Biochemist: The target is the UPF0147 protein ENI52_05330 from Thermoplasmata, possibly just one domain of it, and the binder is a 93-residue minibinder.

Target: MKDEDLKKVFKMLDELSNDISVPRNIRRKAEEAKNILTGKEEPIDVRIASIISMFEELLSDPNIPTHGRTAIYYIISSLDSLTTS

Starting binder: SEFRRFIEEALEELRKSNGDIDKAVDKLIKEASDDESEKIREFKHVLKFMFKHFLKQIKNTSSSEKKREIKSQFTDEMYDSYFKVKKLAKKEQ

Backbone model:
Amino acid sequence: MKDEDLKKVFKMLDELSNDISVPRNIRRKAEEAKNILTGKEEPIDVRIASIISMFEELLSDPNIPTHGRTAIYYIISSLDSLTTS
Amino acid sequence: SEFRRFIEEALEELRKSNGDIDKAVDKLIKEASDDESEKIREFKHVLKFMFKHFLKQIKNTSSSEKKREIKSQFTDEMYDSYFKVKKLAKKEQ
């Protein structure tokens, strides 16, 4: 169940990283998050927390279009549900 | 539209309950959807984060004009989130 949930988050990140309609810095952060999620140097909970912190910081940018902000909320929410259950 | 009215009612519940996010989310979900799927439960979790962020933005501003802008942006984000959930629920089966 957790592995399927991680695959789903990875797909969300991949779709965001390839979404030309969002700013490049957001796409770059999504790609970075994919690399963090597949990394091996830290426990999965630490990696998830890092990604959540990264995307929460992005929400302070007023220039992100609505659908980009929505995608970020979904990613954060999905990751948080993996760590707080 | 009908969902916009539900958002307004949830915001009023949030105001009346002095910031009780759970009550606002429950009201919105009850009016906006049946209790059908894992996607609806995921939507509740997303909504809680969105309301939490909204309250943080409102708390950090004293300008009525900026508060109206924050509310408008929040409403747009809620619409987009709802549409996304409907598409994902259909896709996921």
């Amino acid at each position: 169940m957790k592995d399927e949930d991680l695959k789903k988050v990875f797909k969300m990140l991949d779709e965001l990283s390839n979404d030309i309609s969002v700013p490049r810095n957001i796409r770059r952060k999504a790609e970075e998050a994919k690399n963090i999620l597949t990394g091996k140097e830290e426990p999965i909970d630490v990696r998830i927390a890092s990604i959540i912190s990264m995307f929460e910081e992005l929400l302070s940018d007023p220039n992100i279009p609505t659908h980009g902000r929505t995608a970020i909320y979904y990613i954060i929410s999905s990751l948080d549900s993996l760590t707080t259950s | 539209s009908e969902f916009r009215r539900f958002i307004e009612e949830a915001l009023e519940e949030l105001r009346k309950s002095n910031g009780d996010i759970d009550k606002a989310v429950d009201k919105l979900i009850k009016e906006a959807s049946d209790d059908e799927s894992e996607k609806i439960r995921e939507f509740k979790h997303v909504l809680k984060f969105m309301f939490k962020h909204f309250l943080k933005q409102i708390k950090n501003t004293s300008s009525s004009e900026k508060k109206r802008e924050i509310k408008s942006q929040f409403t747009d984000e809620m619409y987009d989130s709802y549409f996304k959930v409907k598409k994902l629920a259909k896709k996921e089966q």

Where is the site?

Structural biologist: It is a helical surface, mainly between target Glu56 and Thr84, facing the binder's third and fourth helices. All structures and binding outcomes here are computed, and none comes from an experiment.

Biochemist: Take first a binder with arginine in place of His45 and histidine in place of Phe49. Gain, loss, or wash?

Structural biologist: A predicted gain, making this the current lead. Position 45 gives up a hydrogen bond to target Asp80 and shifts from target Ser77 to Ser81. Phe49 rested only on target Ile76, while His49 also reaches target Tyr73, Ser77 and Asp80. A polar ring may suit that mixed surface.

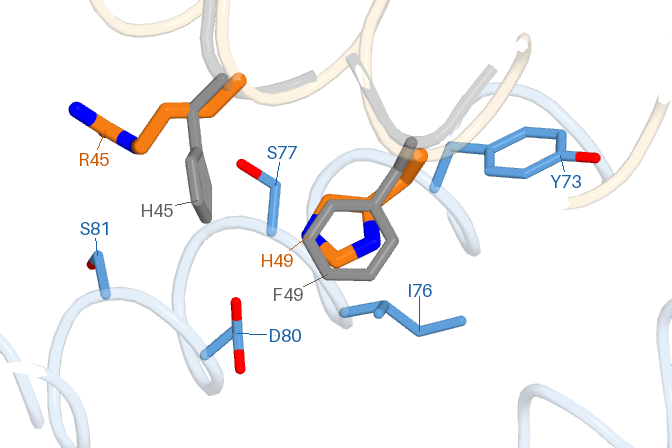
Arg45 and His49 near target Tyr73, Ile76, Asp80 and Ser81, with old side chains gray, new ones orange and target residues blue. Each close-up shows one of several predicted models, with close polar atoms joined by dashes; the discussion ignores those that don't recur across predictions.

Biochemist: With tyrosine in place of His53 and methionine in place of Glu77, would you call the binder stronger or weaker?

Structural biologist: Weaker, as modelled. Tyr53 makes new contacts, including a hydrogen bond to target Glu56, but leaves target Leu59. Uncharged Met77 cannot keep the salt bridge to target Arg69 or the hydrogen bond to target Tyr73, which may outweigh those additions.

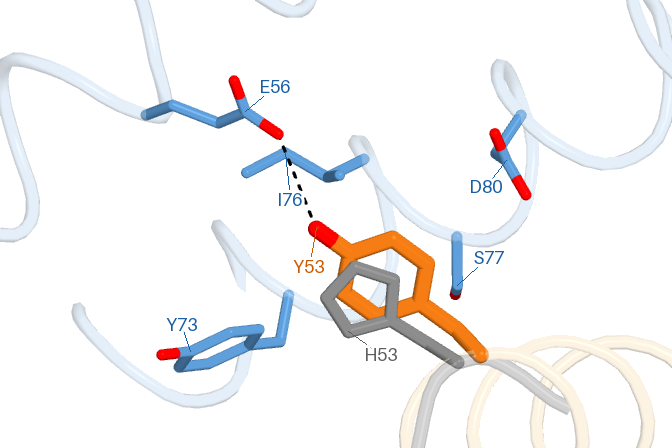
Tyrosine in place of His53 near target Glu56 and Tyr73, with the old binder laid onto the new pose.

Biochemist: Would isoleucine in place of Arg45, proline in place of Glu77, glutamate in place of Asp80 and leucine in place of Lys84 be a step backward?

Structural biologist: Yes, predicted binding worsens. The salt bridge to target Arg69 goes again, and proline tends to disrupt helices. Glu80 lacks the old hydrogen bond to target Thr70, Ile45 moves to target Ser77, and Leu84 finds no lasting partner.

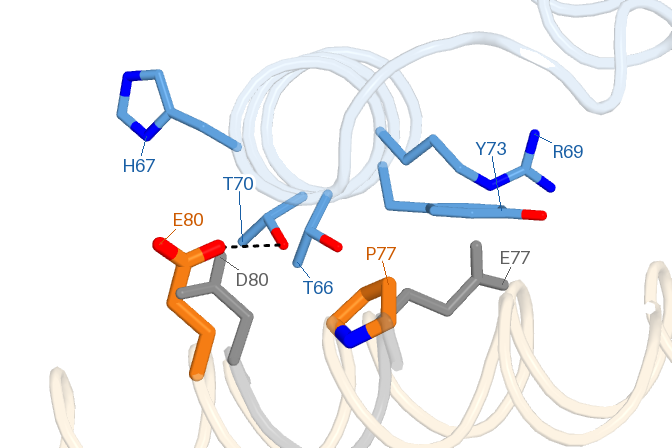
Pro77 and Glu80 beside target Thr66, Arg69, Thr70 and Tyr73.

Biochemist: Do isoleucine in place of Val46 and glutamine in place of Met50 improve binding, or are they a liability?

Structural biologist: A large predicted liability, leaving no reliable placement on the target. Both original residues lie against target Tyr73, and Val46 also meets target Tyr74. Extra bulk at 46 or polarity at 50 could spoil that hydrophobic fit.

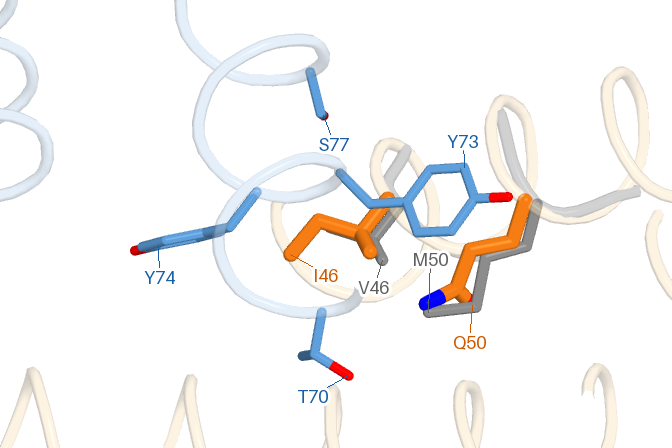
Ile46 and Gln50 with target Tyr73 and Tyr74.

Biochemist: Does leucine in place of both Gln73 and Asp80 improve recognition of the target?

Structural biologist: No, predicted recognition is far worse, and the binding mode becomes uncertain. In the current lead, Gln73 leans on target Arg69 and binder Asp80 hydrogen-bonds to target Thr70. Leucine side chains cannot hydrogen-bond, so they may suit this polar patch poorly.

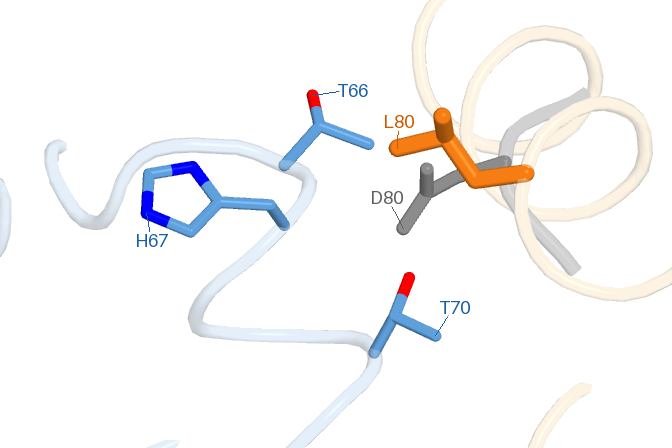
Leucine in place of binder Asp80, near target Thr66, His67 and Thr70.

Biochemist: How would glutamine in place of Glu42 and arginine in place of Glu77 change the interaction?

Structural biologist: They would weaken it greatly, by prediction, with no trustworthy arrangement left. The glutamates form salt bridges with target Lys8 and Arg69, respectively. Both bridges become impossible, and Arg77 would presumably face a like charge.

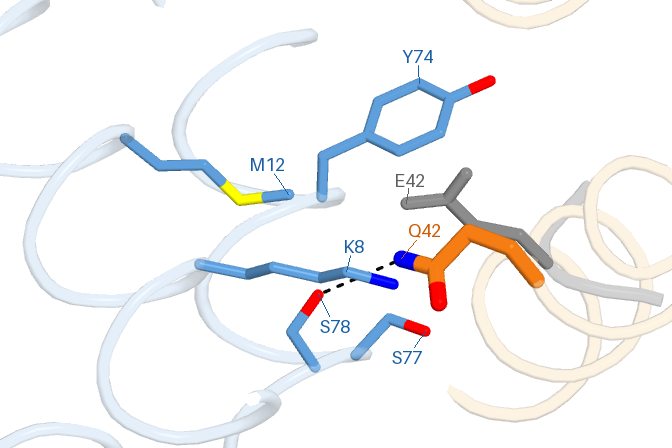
Glutamine in place of Glu42, near target Lys8 and Tyr74.

Biochemist: Quick check on tyrosine in place of Arg45, serine in place of Glu77, leucine in place of Ser81 and glutamate in place of Lys84: gain, loss, or wash?

Structural biologist: A large predicted loss, without a dependable complex to inspect. Serine cannot replace the salt bridge to target Arg69. Binder Ser81 only grazes target Thr70 and Tyr74, but leucine might crowd them. Any of the four changes could contribute.

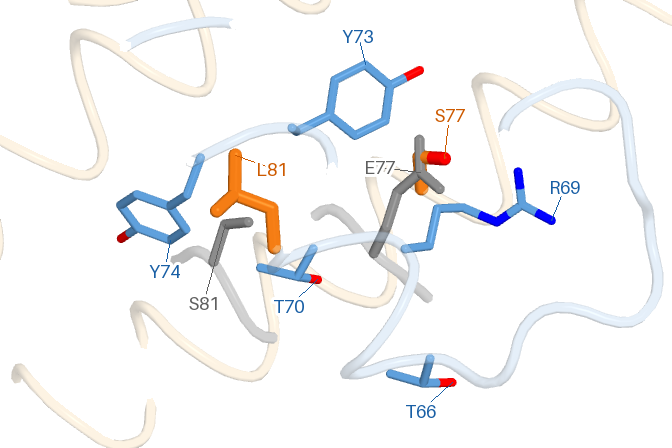
Ser77 and Leu81 of the binder facing target Arg69, Thr70, Tyr73 and Tyr74.

Biochemist: With alanine in place of Ser81 and phenylalanine in place of Val85, is the binder stronger or weaker?

Structural biologist: Stronger in the prediction, so this becomes the current lead. Position 81 gains a backbone hydrogen bond with target Tyr74, and binder Lys84 now rests against that ring. Phe85 only brushes it, as valine did. Small, helix-favoring alanine may help the surfaces settle together.

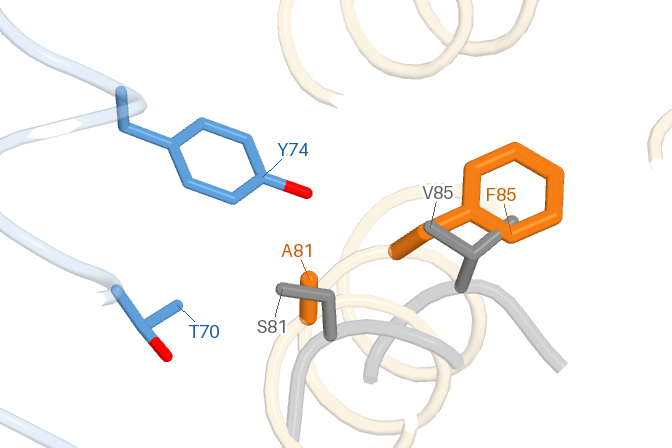
Ala81 and Phe85 beside target Thr70 and Tyr74.

Biochemist: Would aspartate in place of Glu42 and leucine in place of Phe85 be a step backward?

Structural biologist: Yes, computed binding worsens. Asp42 keeps the salt bridge to target Lys8 but no longer covers target Tyr74, suggesting that charge alone is insufficient here. Binder Arg45 also loses a hydrogen bond to target Ser77. Leu85 stays at the margin.

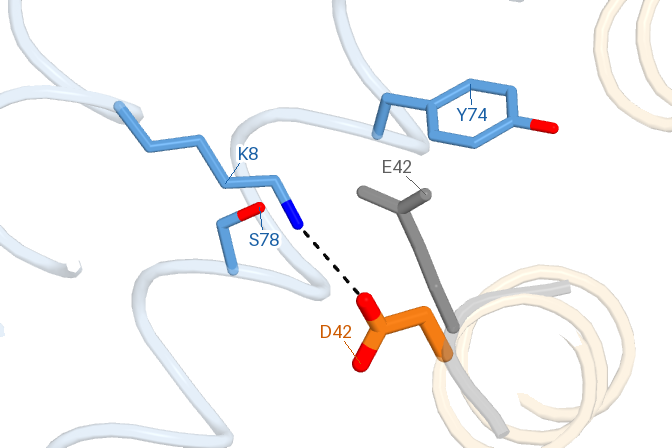
Aspartate in place of Glu42, near target Lys8, Tyr74 and Ser78.

Biochemist: Do valine in place of Gln57 and methionine in place of Ala81 help, or are they a liability?

Structural biologist: A liability, as modelled. Val57 loses a faint contact with target Arg69. Met81 lies against target Tyr74 but gives up the backbone hydrogen bond, while binder His49 and Glu77 stop packing against target Tyr73. The longer side chain may be wedging the helices apart.

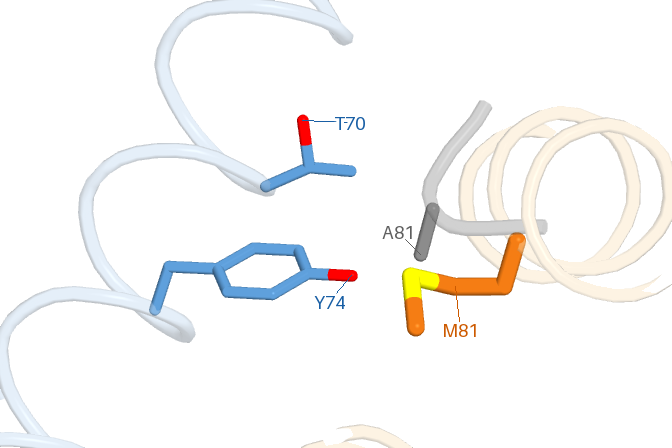
Methionine in place of Ala81, beside target Thr70 and Tyr74.

Biochemist: Does recognition improve with asparagine in place of His49, Met50 and Lys84, plus arginine in place of Gln73?

Structural biologist: No, predicted recognition falls sharply, and no convincing placement emerges. His49 and Met50 cover target Tyr73, and Lys84 covers target Tyr74. Short, polar asparagines probably do that poorly, and Arg73 could repel target Arg69.

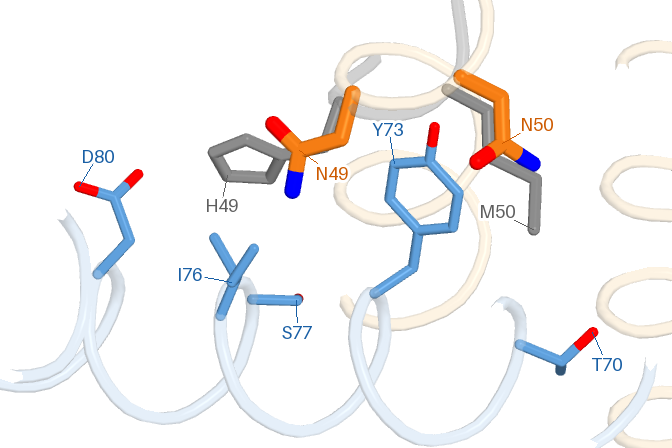
Asn49 and Asn50 near target Tyr73 and Ile76, with the mutant laid onto the earlier pose.

Biochemist: How would tyrosine in place of Glu42 and lysine in place of Val46 affect the interaction?

Structural biologist: They are expected to weaken it severely, leaving the docking unresolved. Tyrosine cannot keep the salt bridge to target Lys8. Lysine would put a long, charged side chain where valine nestles against target Tyr73 and Tyr74, a likely mismatch.

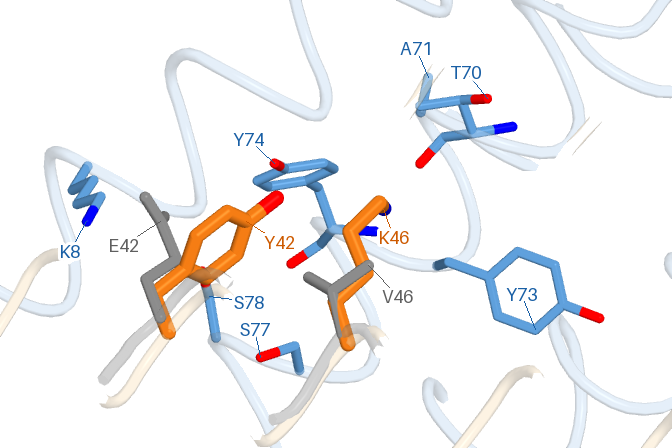
Tyr42 and Lys46 near target Lys8, Tyr73 and Tyr74, with the mutant laid onto the earlier pose.

Biochemist: Isoleucine in place of Met50 and leucine in place of Lys86: gain, loss, or wash?

Structural biologist: A computed gain, and the current lead now carries both. Ile50 keeps the contact with target Tyr73, while position 86 stays off the target. Elsewhere a couple of packing contacts go, but binder Lys52 forms a salt bridge with target Glu56 and binder His53 hydrogen-bonds to target Arg69. Stiffer isoleucine may subtly reseat the helix.

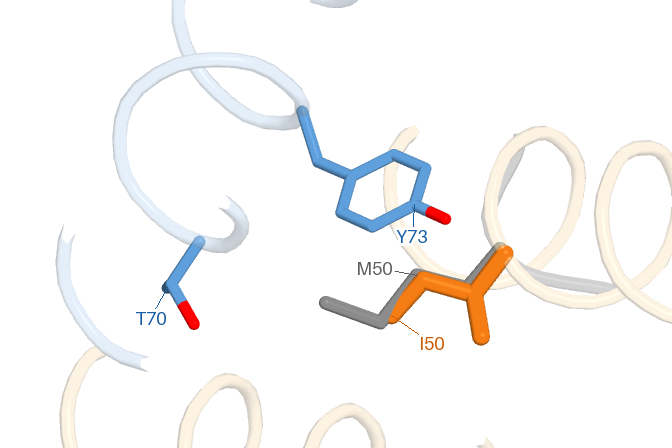
Isoleucine in place of Met50, beside target Thr70 and Tyr73.

Biochemist: With leucine in place of both Phe6 and Glu42, aspartate in place of Glu77 and isoleucine in place of Met78, would you call it stronger or weaker?

Structural biologist: Stronger, by prediction, and all four changes enter the current lead. Leu42 gives up the salt bridge to target Lys8 but spreads across target Tyr74, Ser77 and Ser78, so packing may matter more there than charge. Asp77 retains the bridge to target Arg69, though not the hydrogen bond to target Tyr73. Binder Arg45 gains a salt bridge with target Asp80. Positions 6 and 78 make no lasting target contact, so any effect is probably indirect.

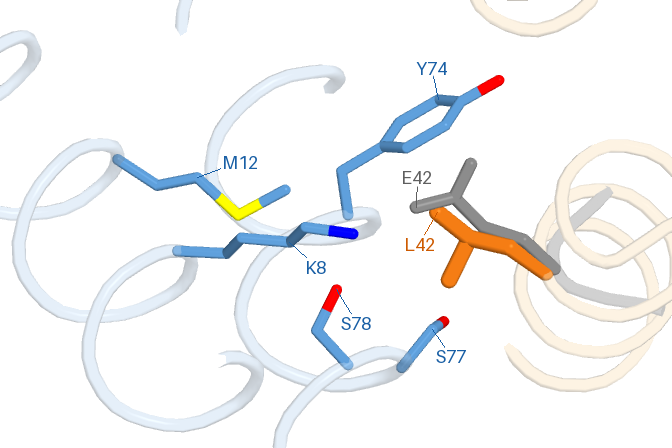
Leucine in place of Glu42, near target Lys8, Tyr74, Ser77 and Ser78.

Biochemist: Would methionine in place of Glu38 and arginine in place of Lys84 be a step backward?

Structural biologist: Yes, modelled binding worsens. Met38 removes a negative charge close to target Asp5, and Arg84 meets target Thr70 and Tyr74 just as lysine did. The contacts do not explain the decline.

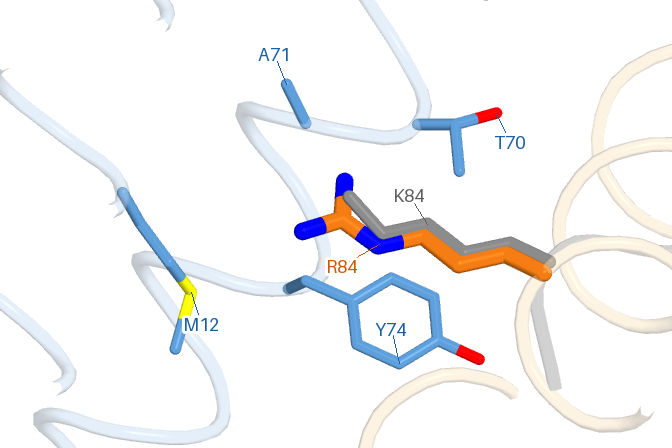
Arginine in place of Lys84, beside target Thr70 and Tyr74.

Biochemist: Do histidine in place of Glu38 and glutamine in place of Arg45 improve binding, or are they a liability?

Structural biologist: A predicted liability. His38 also removes the like-charge pairing with target Asp5. Gln45 stays on target Ser77 but loses the salt bridge to target Asp80 and the contact with target Ser81, plausibly the greater cost. Binder Ala81 also loses its hydrogen bond with target Tyr74.

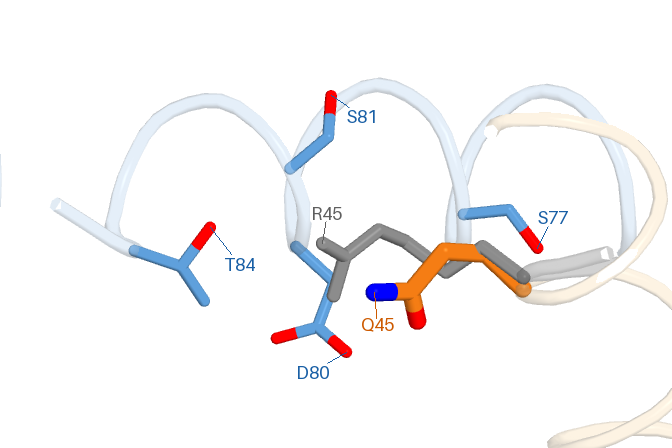
Glutamine in place of Arg45, near target Ser77, Asp80 and Ser81.

Biochemist: Is recognition improved by lysine in place of Val46, methionine in place of His49, alanine in place of Asp76 and phenylalanine in place of Leu88?

Structural biologist: No, it is predicted to be much worse, with no credible bound structure. Lysine again brings charge toward the target's paired tyrosines, and Met49 cannot reproduce histidine's hydrogen bond to target Asp80. Binder positions 76 and 88 are peripheral, so seem less likely causes.

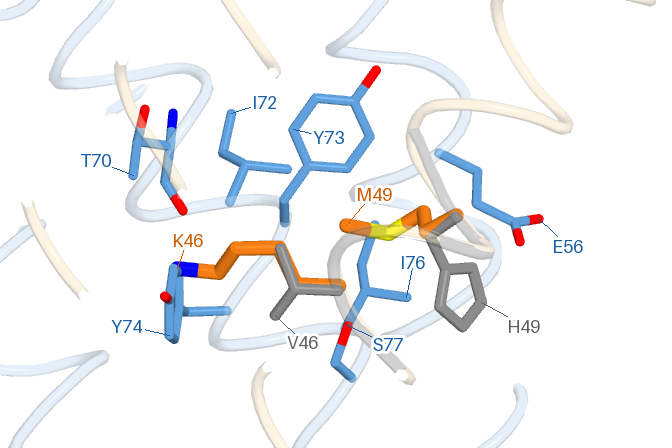
Lys46 and Met49 near target Tyr73, Tyr74 and Ile76, with the mutant laid onto the earlier pose.

Biochemist: How would aspartate in place of Leu42, glutamate in place of Asp77 and leucine in place of both Asp76 and Phe85 change the interaction?

Structural biologist: They would weaken it greatly in the model. Asp42 restores the salt bridge to target Lys8 but abandons leucine's packing, and binder Arg45 loses its bridge to target Asp80. Glu77 still pairs with target Arg69 and both new leucines stay marginal, so position 42 is my main suspect.

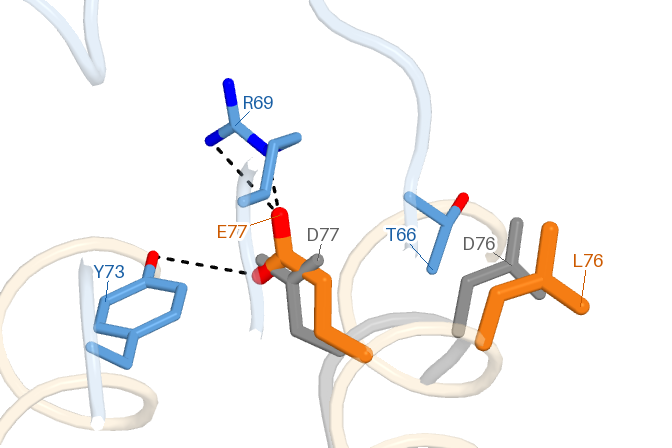
Glu77 and Leu76 beside target Thr66, Arg69 and Tyr73.

Biochemist: Tryptophan in place of Arg45, valine in place of Ile50, glycine in place of Ala81 and leucine in place of Phe85: gain, loss, or wash?

Structural biologist: A large predicted loss. Trp45 reaches target Thr84 but cannot form a salt bridge with target Asp80. The other three keep their contacts, though each is smaller and glycine can destabilize a helix. The lost bridge may be only part of the explanation.

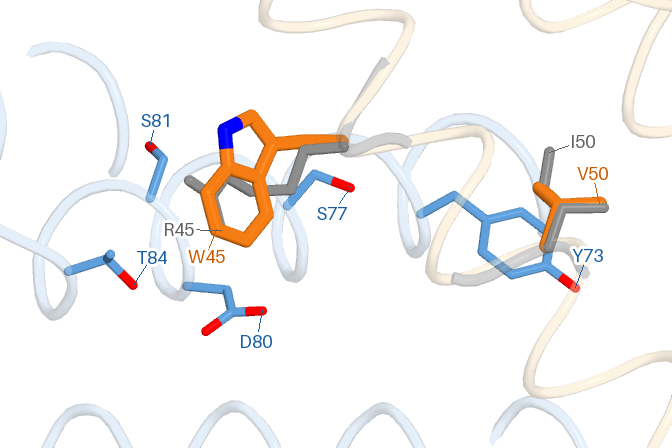
Trp45 and Val50 with target Tyr73, Asp80, Ser81 and Thr84.

Biochemist: Which design comes out best overall?

Structural biologist: The mutant that introduced Leu42 and Asp77. It also carries Leu6, Arg45, His49, Ile50, Ile78, Ala81, Phe85 and Leu86. Its predicted binding is far better than the starting binder's, and its modelled interface is confident.

Its sequence is: SEFRRLIEEALEELRKSNGDIDKAVDKLIKEASDDESEKIRLFKRVLKHIFKHFLKQIKNTSSSEKKREIKSQFTDDIYDAYFKFLKLAKKEQ

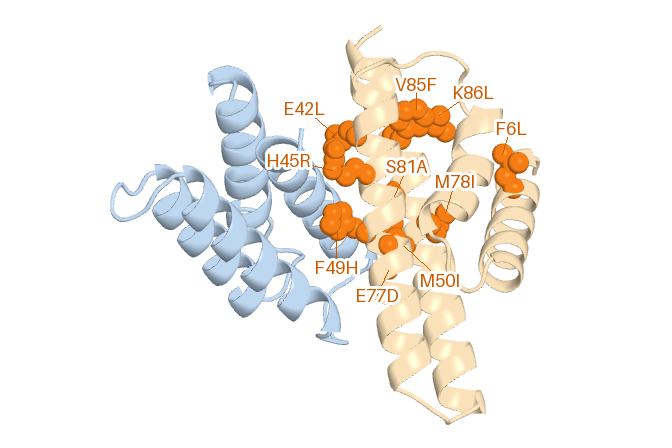
The final complex, with the target pale blue, the binder pale orange and side chains that differ from the start as orange spheres.

Biochemist: So what does this target want from a binder?

Structural biologist: Every mutant combines changes, so individual preferences are inferences. The predictions favor covering target Tyr73 and Tyr74 with moderately sized hydrophobic side chains: leucine at binder position 42, valine at 46 and isoleucine at 50. They also favor a small alanine at 81 and lysine at 84 beside target Tyr74, and histidines at 49 and 53 against target Tyr73.

Around that center, they favor arginine at 45 and histidine at 49 facing target Asp80, and an acidic residue at 77 facing target Arg69. Binder Gln73 and Asp80 appear to suit the polar patch around target Thr66 and Arg69.

They disfavor lysine at 46, polar side chains at 50, aspartate at 42, bulk at 81, and losing the charge at 77 or the arginine at 45.